Designing a minibinder against a bacterial GNAT family acetyltransferase

The most distinctive residue of this site is a lysine on a target loop, which offers a binder both a positive charge and a long hydrocarbon stem. The target, a bacterial GNAT family acetyltransferase, also presents aromatic side chains and a helix bearing several glutamates.

Target sequence: MEYLETPRLILRLWKPEDIDPFHALCSDPEVMEYFPSTLSKEETIAFIERLKANQKKDGYSFMACERKDTGEFVGFVGLSYFTHPTHFSPCVEVGWRLAKKHWGHGFAPEASRAVVDYAFQSLKVSEVVAMTAVENWKSRRVMEKIGMTYNSADDFDHPKVADGHPLKRHVLYRIKPS

Starting binder, 74 residues: PGEFIRRLPGFDIDQLRELVRVARLILADGGEGDVGKLPLSEAEKEVVRMVVAMNDDERREFVIAALAEVVSYH

All structures and changes in binding described here are computed, and none is confirmed by measurement. Mutations are always in the binder, and each variant is compared with the baseline, the best design up to that point.

Variant 1. Val70Arg replaces a valine in binder helix 5 that rests against target Glu43. One would expect this variant to bind much more weakly than the baseline. No reliable bound arrangement emerges. Arginine could in principle pair with the glutamate, but may be too long for this space.

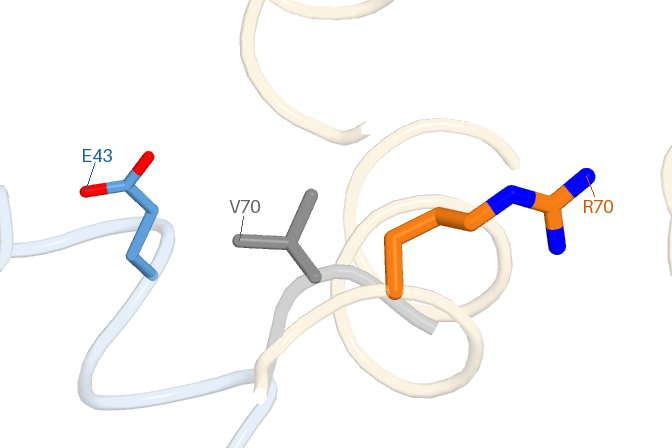
Val70Arg beside target Glu43, with the old side chain in gray, the new one in orange and the target in blue. Dashes in these pictures mark polar contacts in a single prediction; some don't hold up in repeat predictions, and the text doesn't count them.

Variant 2. Phe11Glu, Arg17Tyr and Arg24His come together. Phe11 has no lasting target contact, Arg17 hydrogen-bonds to target Ser37 and the Thr38 backbone and pairs with Glu43, and Arg24 pairs with target Glu42. The predicted effect on binding is strongly unfavorable. The complex cannot be modelled with confidence. Losing the salt bridges is a plausible cause, although no mutation is tested separately.

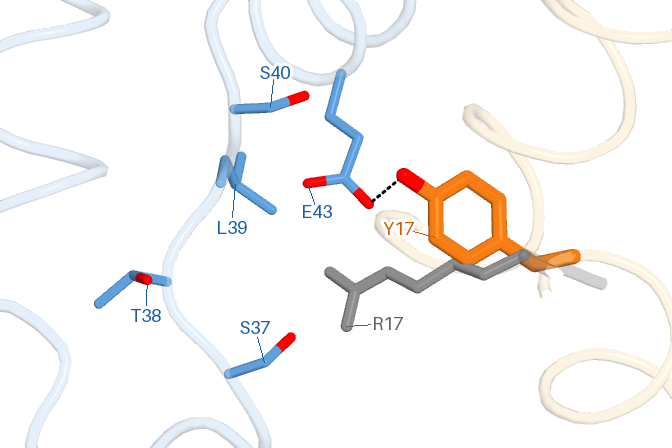
Arg17Tyr with target Ser37, Thr38, Leu39, Ser40 and Glu43.

Variant 3. Leu67Lys changes a helix 5 leucine that lies against target Glu42. It likely makes the design a far looser binder. The lysine's placement is uncertain, but the result suggests that nonpolar packing matters more here than an opposite charge.

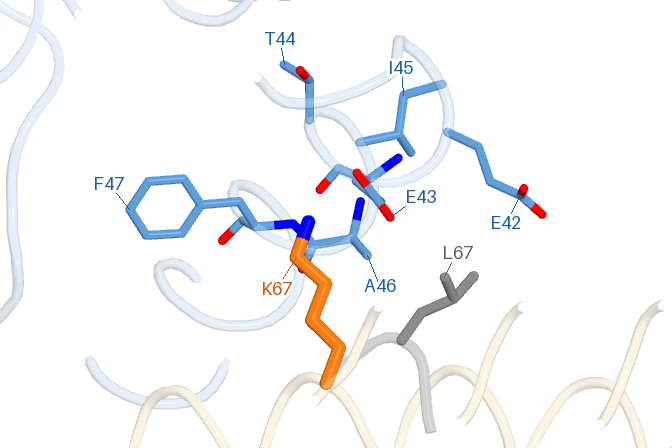
Leu67Lys, overlaid on the baseline pose, with target residues Glu42 through Phe47.

Variant 4. Ser72Asp alters a helix 5 residue whose backbone hydrogen-bonds to target His84. With this mutation, predicted affinity falls. There is no dependable structure to explain why, and aspartate could in principle make the same backbone bond.

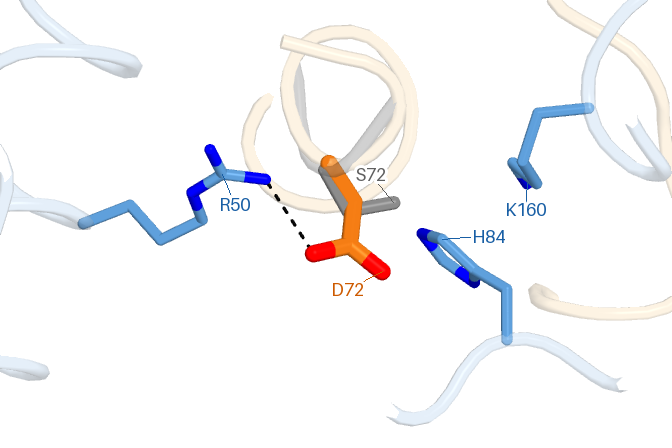
Ser72Asp with target Arg50, His84 and Lys160.

Variant 5. Tyr73Trp enlarges a ring at the end of helix 5 that nestles among target Phe35, Pro36, His158, Lys160 and Val161. The variant is computed to bind less strongly than the baseline. Its contacts are unresolved, but the fused rings may be too bulky for this pocket.

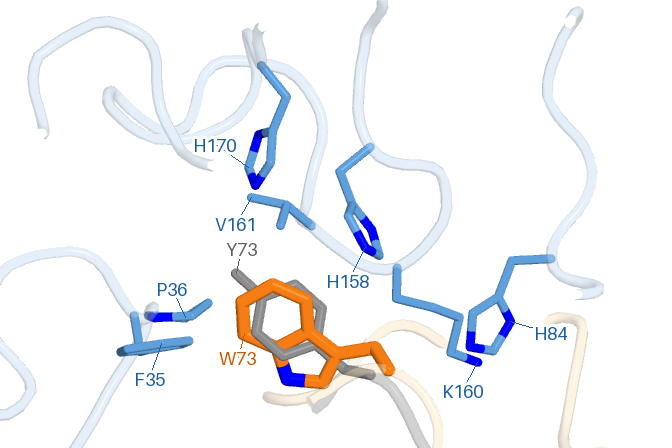
Tyr73Trp among target Phe35, Pro36, His158, Lys160 and Val161.

Variant 6. Tyr73Phe removes only the hydroxyl from the tyrosine in that pocket. In silico, affinity is about on par with the baseline. Phenylalanine keeps the same neighbors and also touches target His170, which suggests that the ring does most of the work. The baseline retains tyrosine.

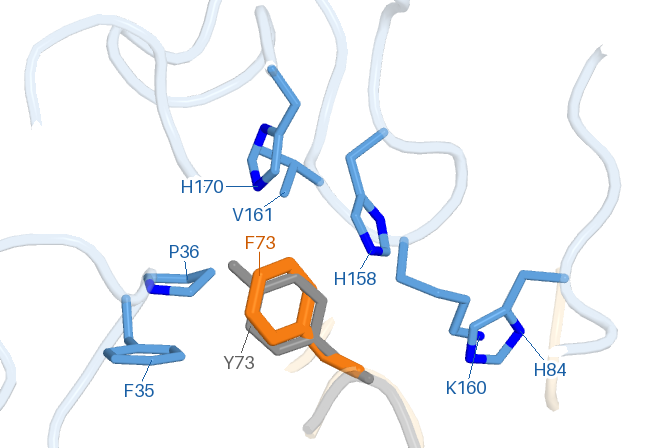
Tyr73Phe among target Phe35, Pro36, His158, Lys160, Val161 and His170.

Variant 7. Ala68Phe replaces a helix 5 alanine that only grazes target Arg50. One would expect this variant to bind more tightly, and it becomes the baseline. The ring lies across target Ala46, Glu49 and Arg50, and the residue's backbone hydrogen-bonds to Arg50. Elsewhere, binder Pro9 gains a backbone hydrogen bond to target Lys160, binder Asp12 settles against target Lys160 and Ala162, and binder Val70 eases away from target Glu43. The gain probably comes from covering more of the target helix, including the hydrocarbon parts of its charged residues.

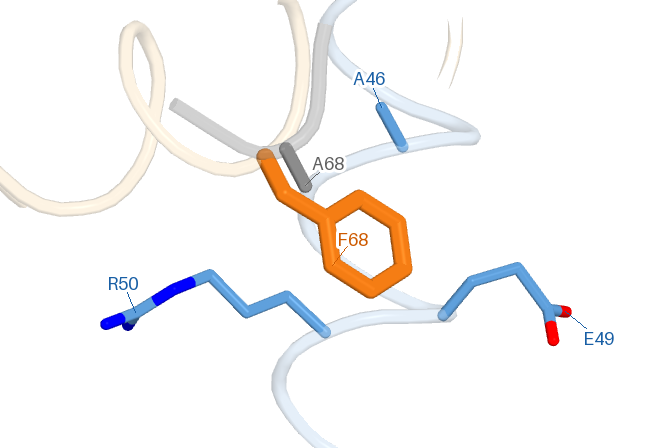
Ala68Phe with target Ala46, Glu49 and Arg50.

Variant 8. Val63Leu, Val70Phe and Tyr73Arg all fall in helix 5. The valines just brush target Glu42 and Glu43, respectively, while Tyr73 fills its pocket and now hydrogen-bonds to target His170. The computed effect on binding is strongly unfavorable. No convincing complex forms in the model. Losing the pocket ring and adding bulk near the target helix could both contribute.

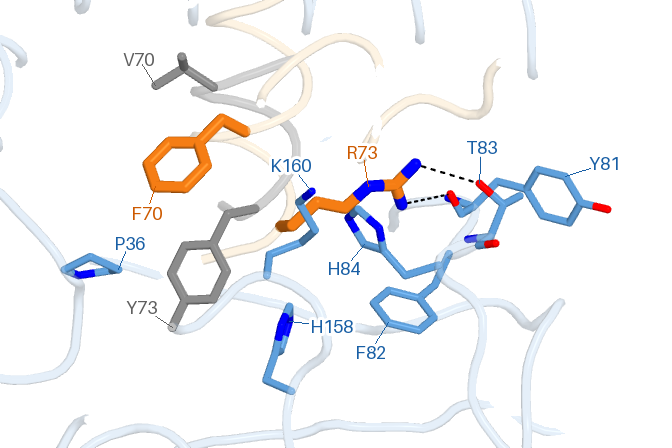
Tyr73Arg and Val70Phe with target residues including Pro36, His84, His158 and Lys160.

Variant 9. Leu8Phe, Leu16Gln and Leu67Ile replace three leucines. The first two, in helices 1 and 2, lightly touch target Lys160, and the third leans on target Glu42. Together they likely make a much looser binder. The binding geometry is uncertain. Altered packing within the binder or at the interface may be responsible, and no single mutation can be blamed.

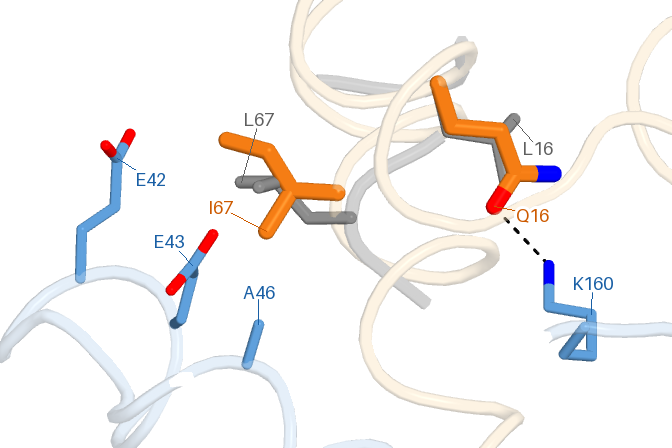
Leu67Ile and Leu16Gln with target Glu42, Glu43, Ala46 and Lys160.

Variant 10. Phe68Asp exchanges the ring covering target Ala46, Glu49 and Arg50 for a short acid. Predicted affinity falls. Aspartate forms a salt bridge with target Arg50, and binder Val70 and Val71 gain packing on the target helix. However, the ring's contacts disappear, as do those of binder Pro9, Phe11 and Asp12 with target Lys160. A surface charge pair seems a poor substitute for broad packing.

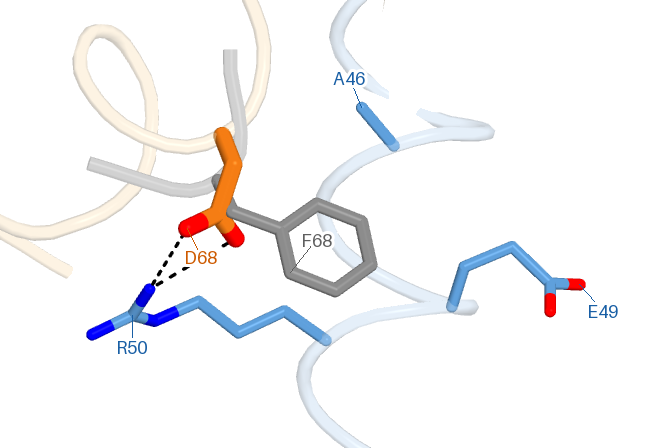
Phe68Asp with target Ala46, Glu49 and Arg50.

Variant 11. Arg17His, Arg24Pro and Val71Ile change the arginines paired with target Glu43 and Glu42, along with a helix 5 valine seated against target Glu43, Phe47 and Arg50. The variant is predicted to bind far less strongly than the baseline. It has no trustworthy bound structure. Lost charge pairs, a proline disrupting helix 2 and crowding at position 71 are all possible causes.

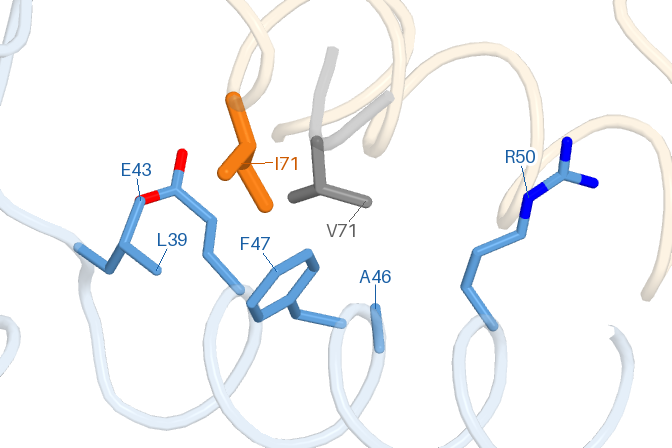
Val71Ile with target Leu39, Glu43, Ala46, Phe47 and Arg50.

Variant 12. Tyr73Leu puts an aliphatic side chain in place of the pocket ring that reaches target Phe35 and His170. In silico, affinity declines. Leucine still meets target Pro36, His158, Lys160 and Val161, but misses Phe35 and His170. Binder Val70 regains its packing on target Glu43, while binder Pro9, Phe11 and Asp12 release target Lys160. Hydrophobicity alone apparently cannot replace a flat ring.

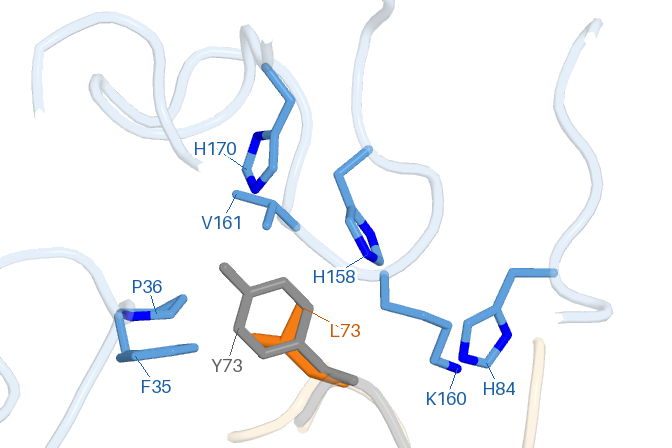
Tyr73Leu among target Phe35, Pro36, His158, Lys160, Val161 and His170.

Variant 13. Asp12Ile, Phe68Trp and Val71Phe are combined. Asp12, in a binder loop, touches target Lys160 and Ala162, and the other two residues sit against the target helix around Arg50. One would expect much weaker binding than the baseline. The model gives no clear placement. Enlarging two nearby side chains may overfill the interface, though the loop mutation could also matter.

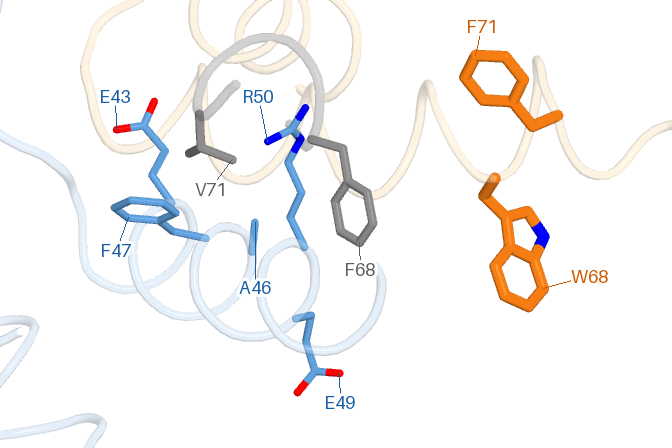
Val71Phe and Phe68Trp, overlaid on the baseline pose, with target Glu43, Ala46, Phe47, Glu49 and Arg50.

Variant 14. Arg24Lys swaps the helix 2 arginine paired with target Glu42 for another basic residue. The predicted effect on binding is favorable, and the mutation joins Ala68Phe in the baseline. Lysine makes the same salt bridge, so the contacts do not explain the gain.

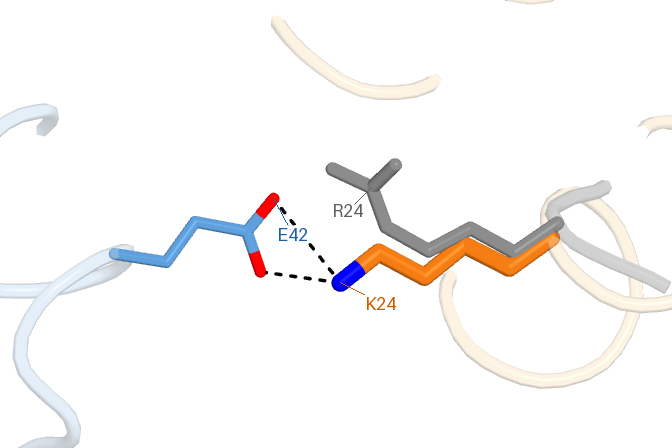
Arg24Lys with target Glu42.

Variant 15. Glu69Asp shortens a helix 5 side chain that lies along target Lys160 and forms a salt bridge with it. This likely makes the design a far looser binder. The new contacts cannot be assigned reliably. Since the charge is unchanged, the cause may be aspartate's shorter reach or its lower preference for helices.

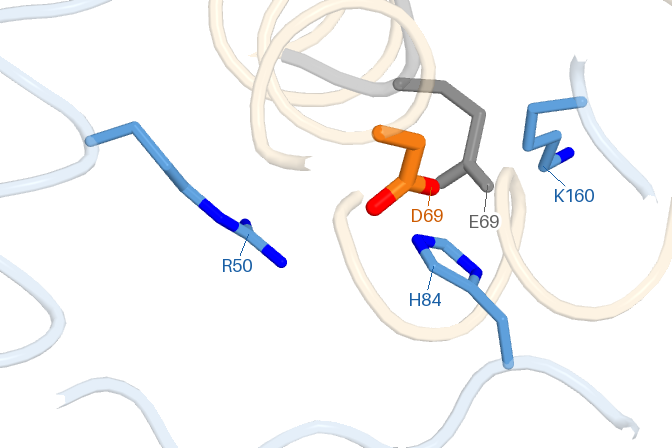
Glu69Asp with target Arg50, His84 and Lys160.

Variant 16. Val71Asn puts a polar amide where valine meets target Glu43, Phe47 and Arg50. Computed affinity falls sharply. No well-defined complex results. An amide is costly to bury without hydrogen-bond partners, which may make it ill-suited to this spot beside an aromatic ring.

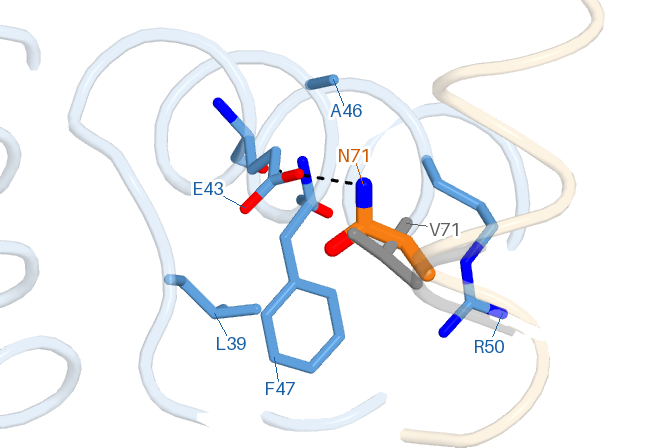
Val71Asn with target Leu39, Glu43, Ala46, Phe47 and Arg50.

Variant 17. Phe4Ala in helix 1, Glu18Arg in helix 2 and Asp29Gly in a loop change residues with no persistent target contact. The variant is predicted to bind more strongly, and all three mutations enter the baseline. The new residues make no steady contact either, so the interface offers no explanation. An indirect effect through fold or overall charge is possible, but no one mutation can take the credit.

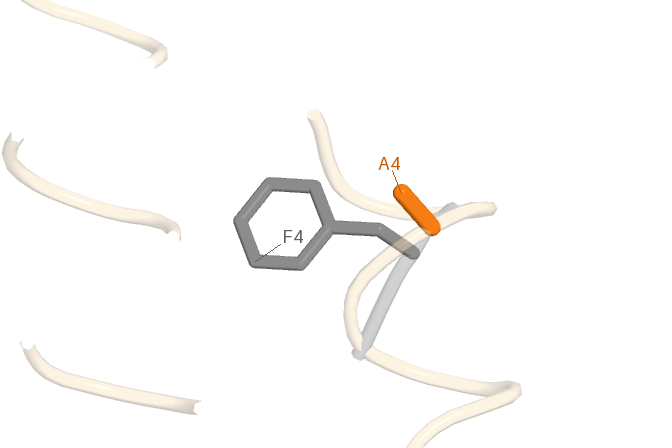
Phe4Ala, with no target residue close enough to be drawn.

Variant 18. Tyr73Arg, this time alone, replaces the ring that fills the pocket and hydrogen-bonds to target His170. In silico, affinity declines relative to the baseline. Arginine keeps only the contact with target Lys160, which binder Pro9, Phe11 and Asp12 lose. Binder Ile13, Leu67 and Val70 gain packing elsewhere, but this apparently cannot offset a flexible, charged side chain in a pocket suited to a ring.

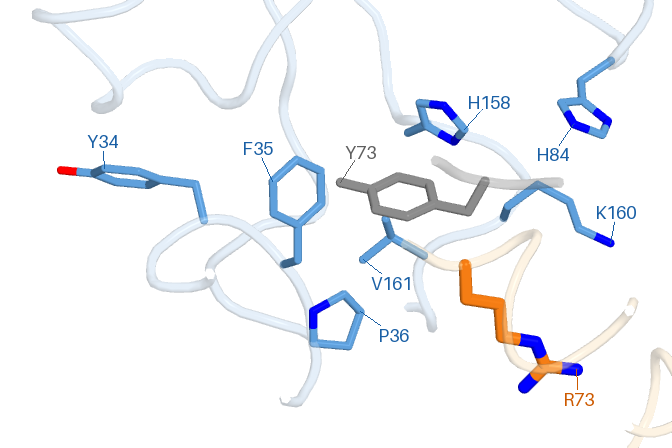
Tyr73Arg with target Tyr34, Phe35, Pro36, His84, His158, Lys160 and Val161.

The best design overall is variant 17, which carries Phe4Ala, Glu18Arg, Arg24Lys, Asp29Gly and Ala68Phe. It is predicted to bind far better than the starting design, and its interface is modelled with confidence.

Final sequence: PGEAIRRLPGFDIDQLRRLVRVAKLILAGGGEGDVGKLPLSEAEKEVVRMVVAMNDDERREFVIAALFEVVSYH

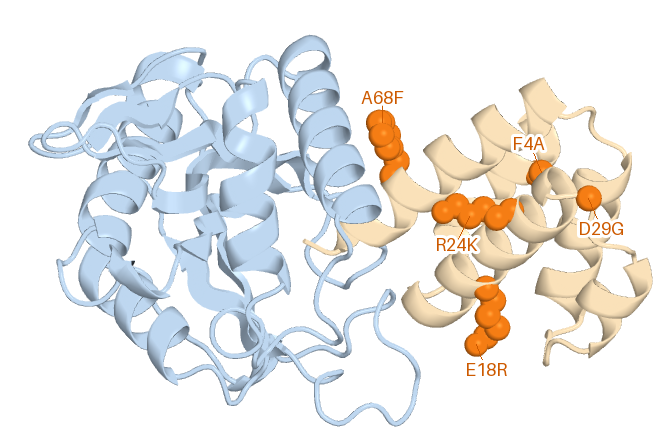
The final complex, with the target in pale blue, the binder in pale orange and side chains that differ from the start as orange spheres.

The predictions favor an interface carried by the end of binder helix 5. Position 68 does best with phenylalanine across target Ala46, Glu49 and Arg50. Position 73 prefers a six-membered aromatic ring, tyrosine or phenylalanine, over tryptophan, leucine or arginine. The nonpolar Leu67, Val70 and Val71 are worth keeping, as are Ser72 and the full length of Glu69 against target Lys160.

From binder helix 2, the favored design pairs Arg17 with target Glu43 and Lys24 with target Glu42, although Arg17 is never varied alone. Binder Pro9, Phe11, Asp12 and Ile13 gather around target Lys160, and the untested binder His74 meets target Phe35, Leu39, Phe47 and Arg97. The predictions argue against acids at positions 68 and 72, asparagine at 71, and trading nonpolar packing for a charge merely because an opposite charge lies nearby.